# A helical minibinder against a bacterial SnoaL-like protein

The starting design is an 84-residue minibinder that lays its second and third helices, and the loop after them, across a bacterial SnoaL-like domain-containing protein. All structures and binding outcomes here are computed, not measured.

Target sequence: MQQDPADIARASYLAYVRKDRAAIEALIGADFHFTSPLDNRLDRSTYFTRCWPNSETITDFQFVDVVVHGEQVFVVYEATTLGSRRFRNTERLTVRGGKIVEAEVYFGWSLPHDAPDGGYVTSVG

Starting binder: MGEFSDEEAIELIASALDELRRRLGSSAPRENTIILGRFLLRRAKENPKGGIDGVIDEVERALLWLNYRVTHAEVEEVVRRHFS

Here is the predicted structure of the unmutated complex.
Amino acid sequence: MQQDPADIARASYLAYVRKDRAAIEALIGADFHFTSPLDNRLDRSTYFTRCWPNSETITDFQFVDVVVHGEQVFVVYEATTLGSRRFRNTERLTVRGGKIVEAEVYFGWSLPHDAPDGGYVTSVG
Amino acid sequence: MGEFSDEEAIELIASALDELRRRLGSSAPRENTIILGRFLLRRAKENPKGGIDGVIDEVERALLWLNYRVTHAEVEEVVRRHFS
Repeated sequence: MQQDPADIARASYLAYVRKDRAAIEALIGADFHFTSPLDNRLDRSTYFTRCWPNSETITDFQFVDVVVHGEQVFVVYEATTLGSRRFRNTERLTVRGGKIVEAEVYFGWSLPHDAPDGGYVTSVG
Repeated sequence: MGEFSDEEAIELIASALDELRRRLGSSAPRENTIILGRFLLRRAKENPKGGIDGVIDEVERALLWLNYRVTHAEVEEVVRRHFS
């Protein structure tokens, strides 16, 4: 019986918090690709070299939403890092055959938000 | 870059991070910034550009990943000044 795609997604974020390389390797498929604003379809090997070490800076994930649609899992989360920096992101994971085979990261915004409550950013820089 | 010990380079990276954060109205405990600086120095040593250019890249990448609104020019200016 295939594990729930949402459980697989949640486990991958827990592996980051625990810095558990073996756990994340077990969850990610061989044909995995990773895309973010900074990375364009990195293969599995490159992901583990360039991206996985970021786990050293993550202390927690708080899930806002986890939504399964077909083979896709959409995760909205708030992450906390070593400097107590918090931010909100969305990720789209593709889970196939019990493995994560694609991840896309959409950068959100800092917490607290740069803009005041009910307001907007006024500085042009 | 090779003219600095690892510990010296980590302190300079941390100082650059502190300055860049301050420009954005943010701060973090120095000890946590040192931990990030150590991680970024390790990444910079593996960066194909090497040297201070590698440090600039890794600092910029980390700040963007943490959702700080920085430009390459800002990061380059601050990092080069601290390493000068």

Binder helix 2 rests N32 and I35 against target L82 and F39 against target P53 and T57, while R42 pairs with target E56. On helix 3, E58 and R61 form salt bridges with target R50 and D39, respectively, and W65 sits among target N54, I58, F87 and F107. The following loop runs along the target's strands.

## Helix 3 and its neighbors

Our calculations indicate that R61T disfavors complex formation. The arginine on helix 3 lies against target L38 and pairs with D39, despite the nearby positive charge of target R50. Threonine is short and neutral, so it probably cannot replace either interaction, although the mutant cannot be placed reliably on the target. The parent sequence stays.

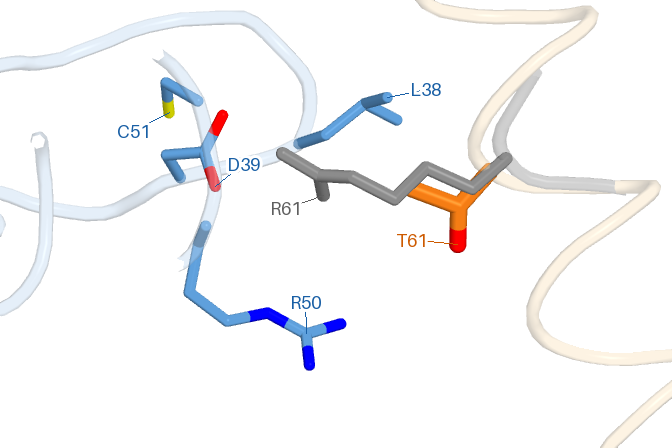
R61T near target L38, D39, R50 and C51, with the old side chain gray, the new one orange and target residues blue. Each close-up shows one of several predicted models, with close polar atoms joined by dashes; the description keeps to bonds found in a majority of the models.

Should R43L/L64F be made, recognition of the target is predicted to deteriorate. In the parent, R43 on helix 2 hydrogen-bonds to the backbone of target R50, and L64 on helix 3 leans on target L38. Leucine cannot make that bond and phenylalanine may crowd its site, but there is no dependable model of this complex and the effects cannot be separated. Neither is kept.

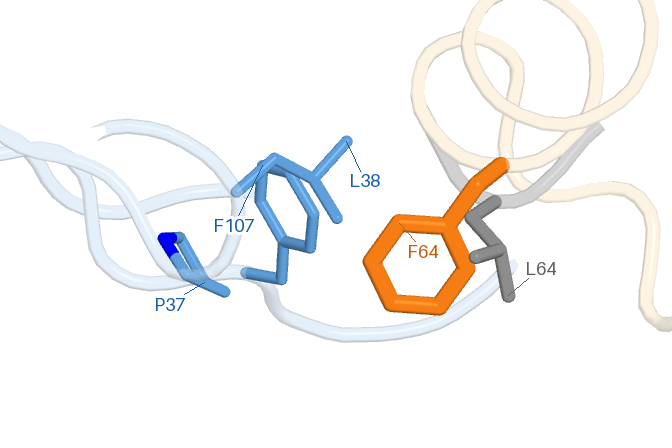
L64F beside target P37, L38 and F107.

The R21F mutant is expected to bind more strongly, and it becomes the parent sequence. Neither side chain at this helix 1 position holds a steady contact with the target. Elsewhere, binder L66 gains target F87, while L66 and N67 lose their backbone hydrogen bonds to target R85. These shifts do not readily explain the gain.

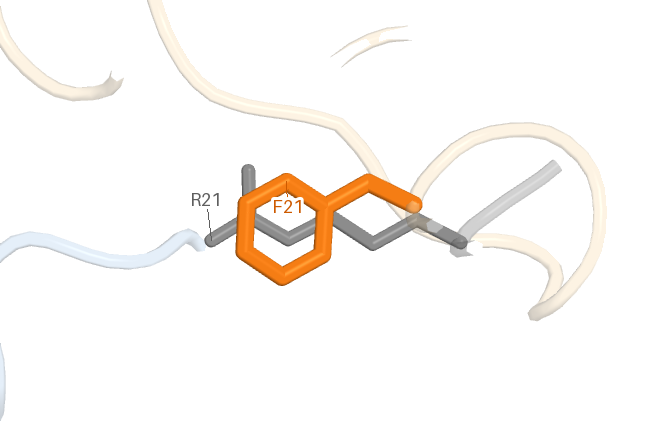
R21F, with no target residue near enough to draw.

With A28K, the binder is predicted to hold the target more loosely. The small loop alanine fits against target G83, whereas lysine only grazes L82, G83 and R85. Binder W65 also trades target I58 and F87 for F34, suggesting that a long side chain here disturbs the wider fit. A28 stays.

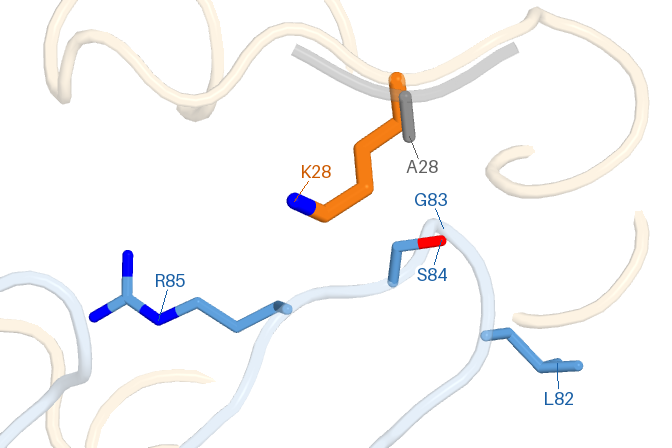
A28K beside target L82, G83, S84 and R85.

## The end of helix 3 and the following loop

If L66A/R69H is engineered in, the target is predicted to find the binder a tighter partner, so both mutations are carried forward. Alanine keeps the contact with target F87 but gives up T81, and histidine only brushes target D114, where arginine makes a salt bridge. Meanwhile binder F21, S26 and Y68 all engage target G83. That resettling may outweigh the losses, though neither mutation can be credited alone.

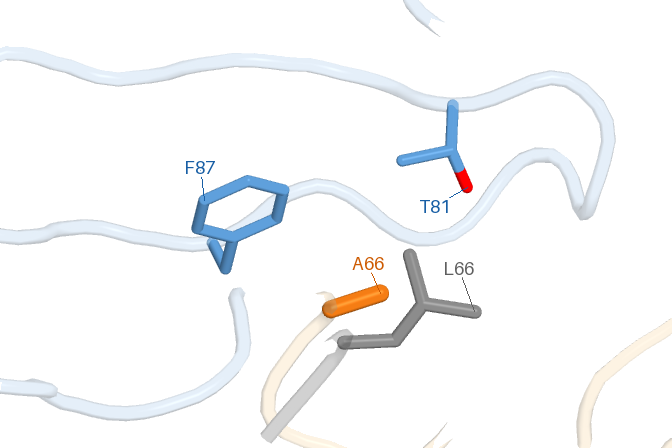
L66A next to target T81 and F87.

Our calculations indicate that W65F is roughly neutral toward complex formation. Phenylalanine meets target N54 and I58 just as tryptophan does, so a smaller aromatic ring seems sufficient, even though binder S26 and S27 lose hydrogen bonds to the target. The parent keeps W65.

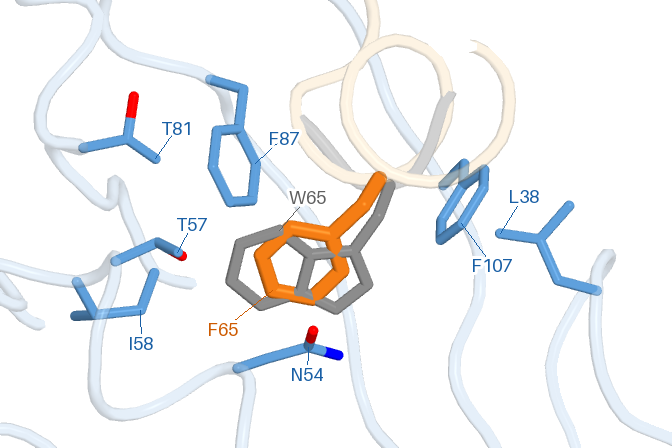
W65F among target L38, N54, T57, I58, T81, F87 and F107.

Should L36A/Y68W be made, recognition is expected to deteriorate sharply. On helix 2, L36 covers target T57 and L82, while alanine hardly reaches L82. In the loop, tryptophan still lies against target R85 but loses the tyrosine's hydrogen bond to the G83 backbone. Either loss could be responsible, and both mutations are dropped.

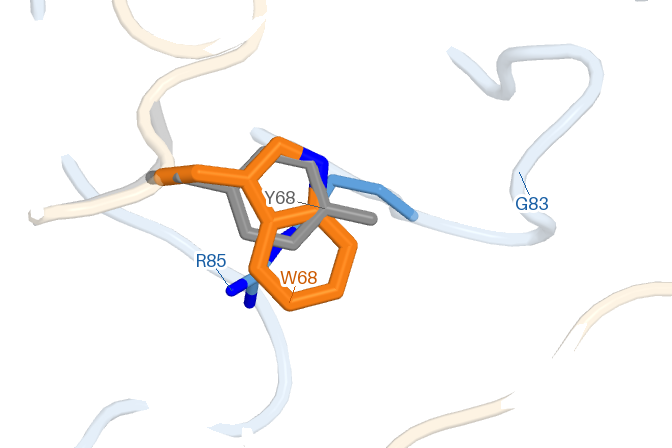
Y68W beside target G83 and R85.

## Charged and aromatic positions on helices 2 and 3

The E58D mutant is predicted to bind far less strongly. Aspartate still forms the salt bridge with target R50, but binder L24, S26 and R61 lose hydrogen bonds to the target. Perhaps holding the bridge with a side chain one methylene shorter pulls the binder out of position. E58 stays.

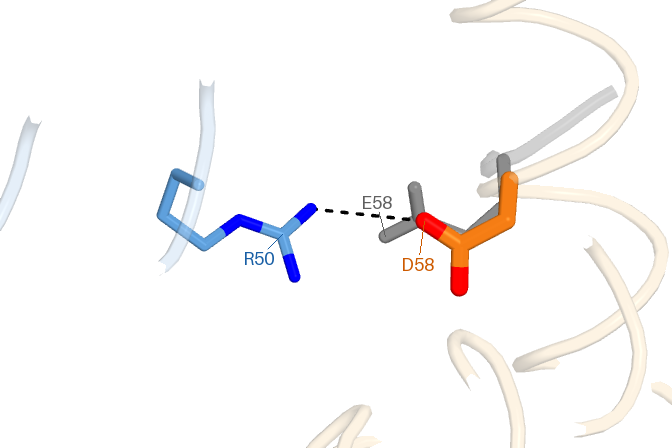
E58D opposite target R50.

For R42D/W65G, the modelled binding is much looser. Aspartate puts a negative charge where arginine pairs with target E56. Glycine removes the ring that lies on target N54 and I58, and it tends to destabilize helices. Both are plausible causes, but no trustworthy bound arrangement emerges, and the parent is unchanged.

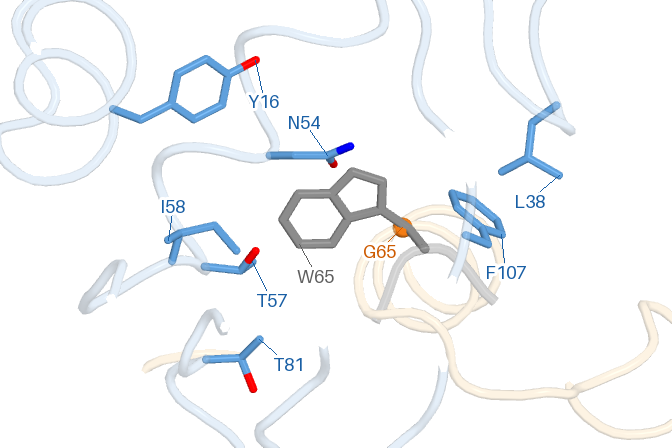
W65G amid target Y16, L38, N54, T57, I58, T81 and F107.

If F39H/R61Y is introduced, the target is expected to find the binder a far looser partner. Histidine keeps the phenylalanine's contacts with target P53, E56 and T57, but is more polar. Tyrosine touches target L38 and R50 and replaces the salt bridge to D39 with a hydrogen bond. Since the neighbors largely persist, lost charge or hydrophobicity is the likely cost. Neither mutation is retained.

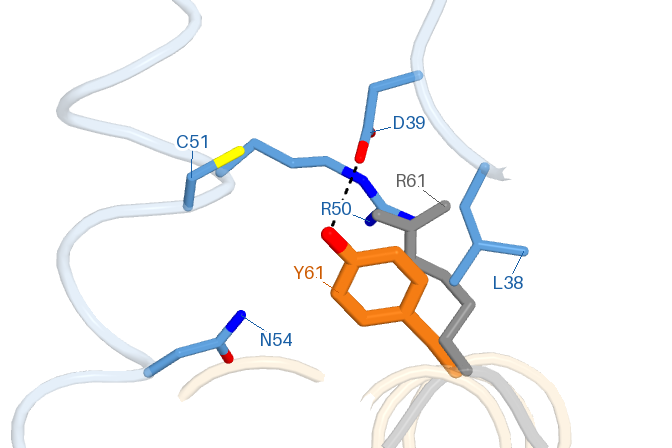
R61Y near target L38, D39, R50, C51 and N54.

## Around target T81 to F87

Our calculations indicate that F21Y/A66Q disfavors complex formation. Binder F21 rests on target G83 and A66 on target F87, and their more polar replacements make only glancing contacts. Binder W65 also moves from target N54 and I58 toward S36, L38 and V105. The pair seems to unseat this region and is set aside.

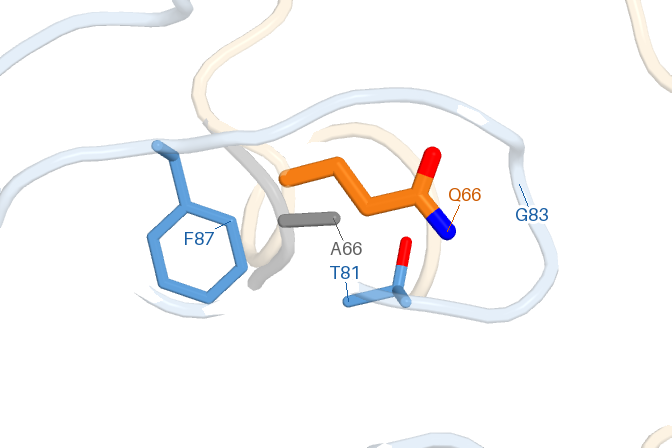
A66Q beside target T81, G83 and F87.

Should A62Y be made, recognition is predicted to improve. Alanine at this helix 3 position has no lasting contact with the target, whereas tyrosine reaches target T57 and hydrogen-bonds to T81. The ring probably fills unused space while offering a hydroxyl to a polar surface. Y62 joins the parent sequence.

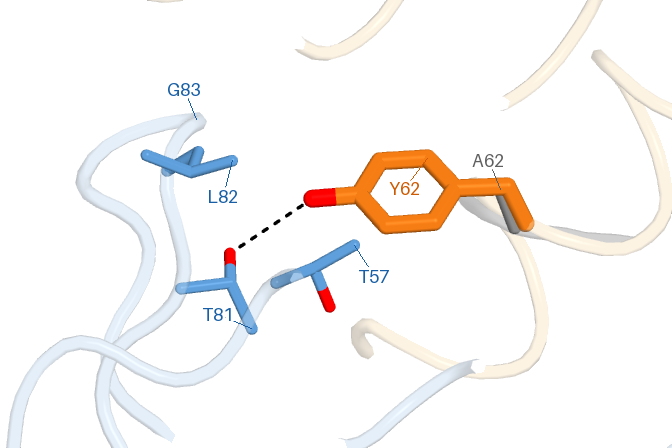
A62Y near target T57, T81, L82 and G83.

The A66L mutant is expected to bind about as strongly as the parent. Restoring leucine turns marginal contacts with target T81 and F87 into firm packing, and binder F21 and S26 switch from target G83 to R85. The gains and losses apparently balance, and the parent keeps alanine.

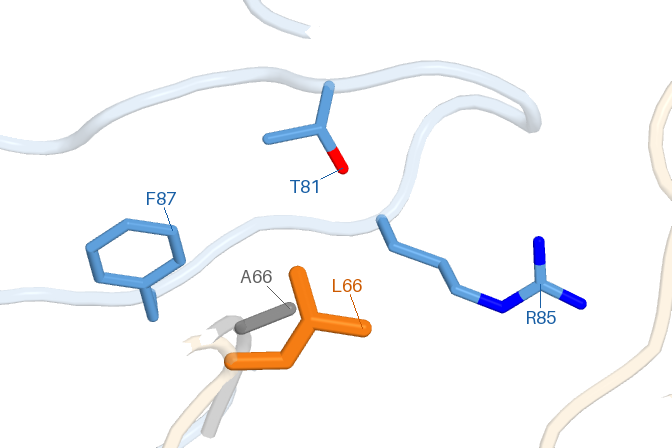
A66L against target T81, R85 and F87.

## Across the target's helices and strands

With R43M/A66L, the computed binding is tighter, and both mutations enter the parent sequence. Binder R43 hydrogen-bonds to the backbone of target T49 and R50 but sits close to R50's positive charge, while methionine lies against target P53. L66 meets target T81, R85 and F87. Because A66L alone is neutral on the same parent, the gain points to R43M, at least alongside leucine, plausibly through less repulsion and added nonpolar contact. R43L also removes the charge, but its pairing with L64F obscures the comparison.

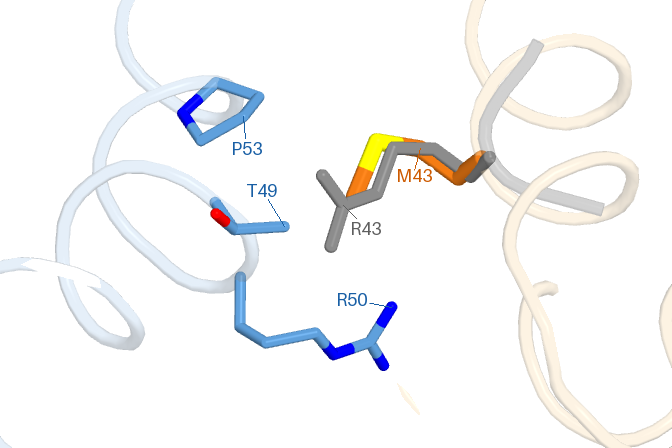
R43M near target T49, R50 and P53.

If A28Y is built in, the target is predicted to find the binder a looser partner. Tyrosine exchanges alanine's contact with target G83 for a hydrogen bond to T81 and packing against S84 and R85. However, binder F21 and L66 lose target R85, and N32 loses G83. As with lysine, bulk here seems to displace other contacts, so A28 stays.

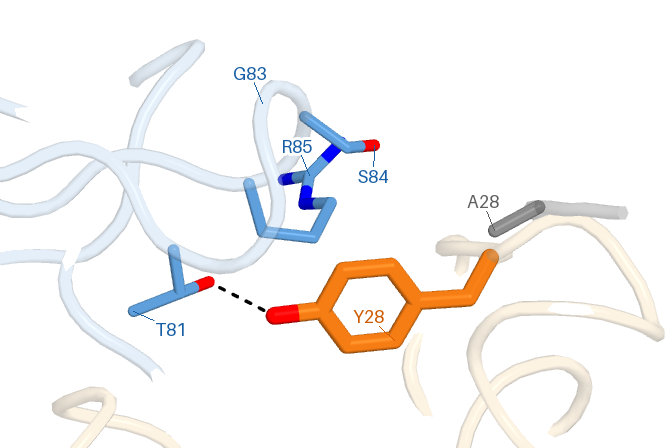
A28Y beside target T81, G83, S84 and R85.

Our calculations indicate that W65L/N67M strongly disfavors complex formation. Tryptophan spans target N54, I58, T81 and F87, whereas leucine reaches only L38. Methionine keeps much of the asparagine's packing along the target's strands but loses its hydrogen bonds to N89 and the R88 backbone. Either change could account for the drop, and neither is kept.

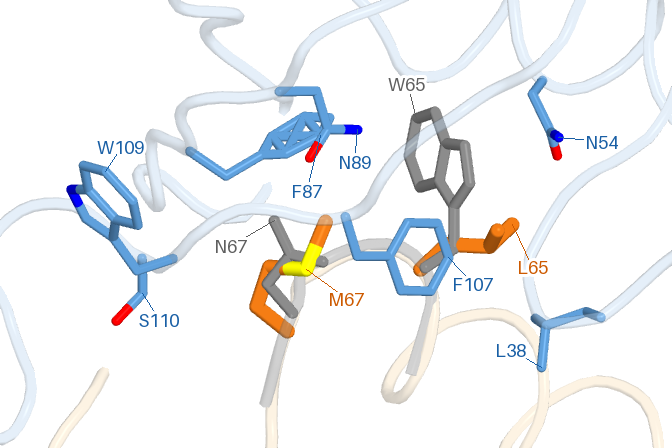
W65L/N67M among target L38, N54, F87, N89, F107, W109 and S110.

## What the target wants from a binder

The best design of the series is R21F/R43M/A62Y/R69H, with position 66 back at its starting leucine. It is predicted to bind far better than the start, and its interface is modelled with confidence.

Final binder: MGEFSDEEAIELIASALDELFRRLGSSAPRENTIILGRFLLRMAKENPKGGIDGVIDEVERYLLWLNYHVTHAEVEEVVRRHFS

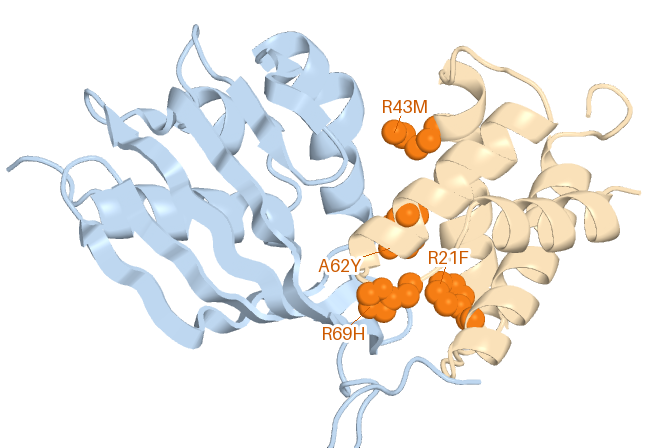
The final complex, with the target pale blue, the binder pale orange and side chains that differ from the start as orange spheres.

The predictions favor long charged side chains opposite the target's charges: binder E58 for target R50, R61 for D39 and probably R42 for E56. Between them they favor aromatic rings, with tyrosine at 62 against target T57, tryptophan or phenylalanine at 65 against target N54 and I58, and probably F39 over target P53. Methionine is preferred to arginine at binder position 43, near target R50.

Along the target's strands, the favored binder has phenylalanine at 21, a small residue at 28 and probably a hydrogen-bonding asparagine at 67. Position 66 accepts alanine or leucine, and the salt bridge from position 69 appears dispensable.

The predictions argue against shortening E58, replacing R61 with threonine and adding bulk at 28. They also caution against removing the ring at 65 or trimming L36, although that evidence comes only from paired mutations.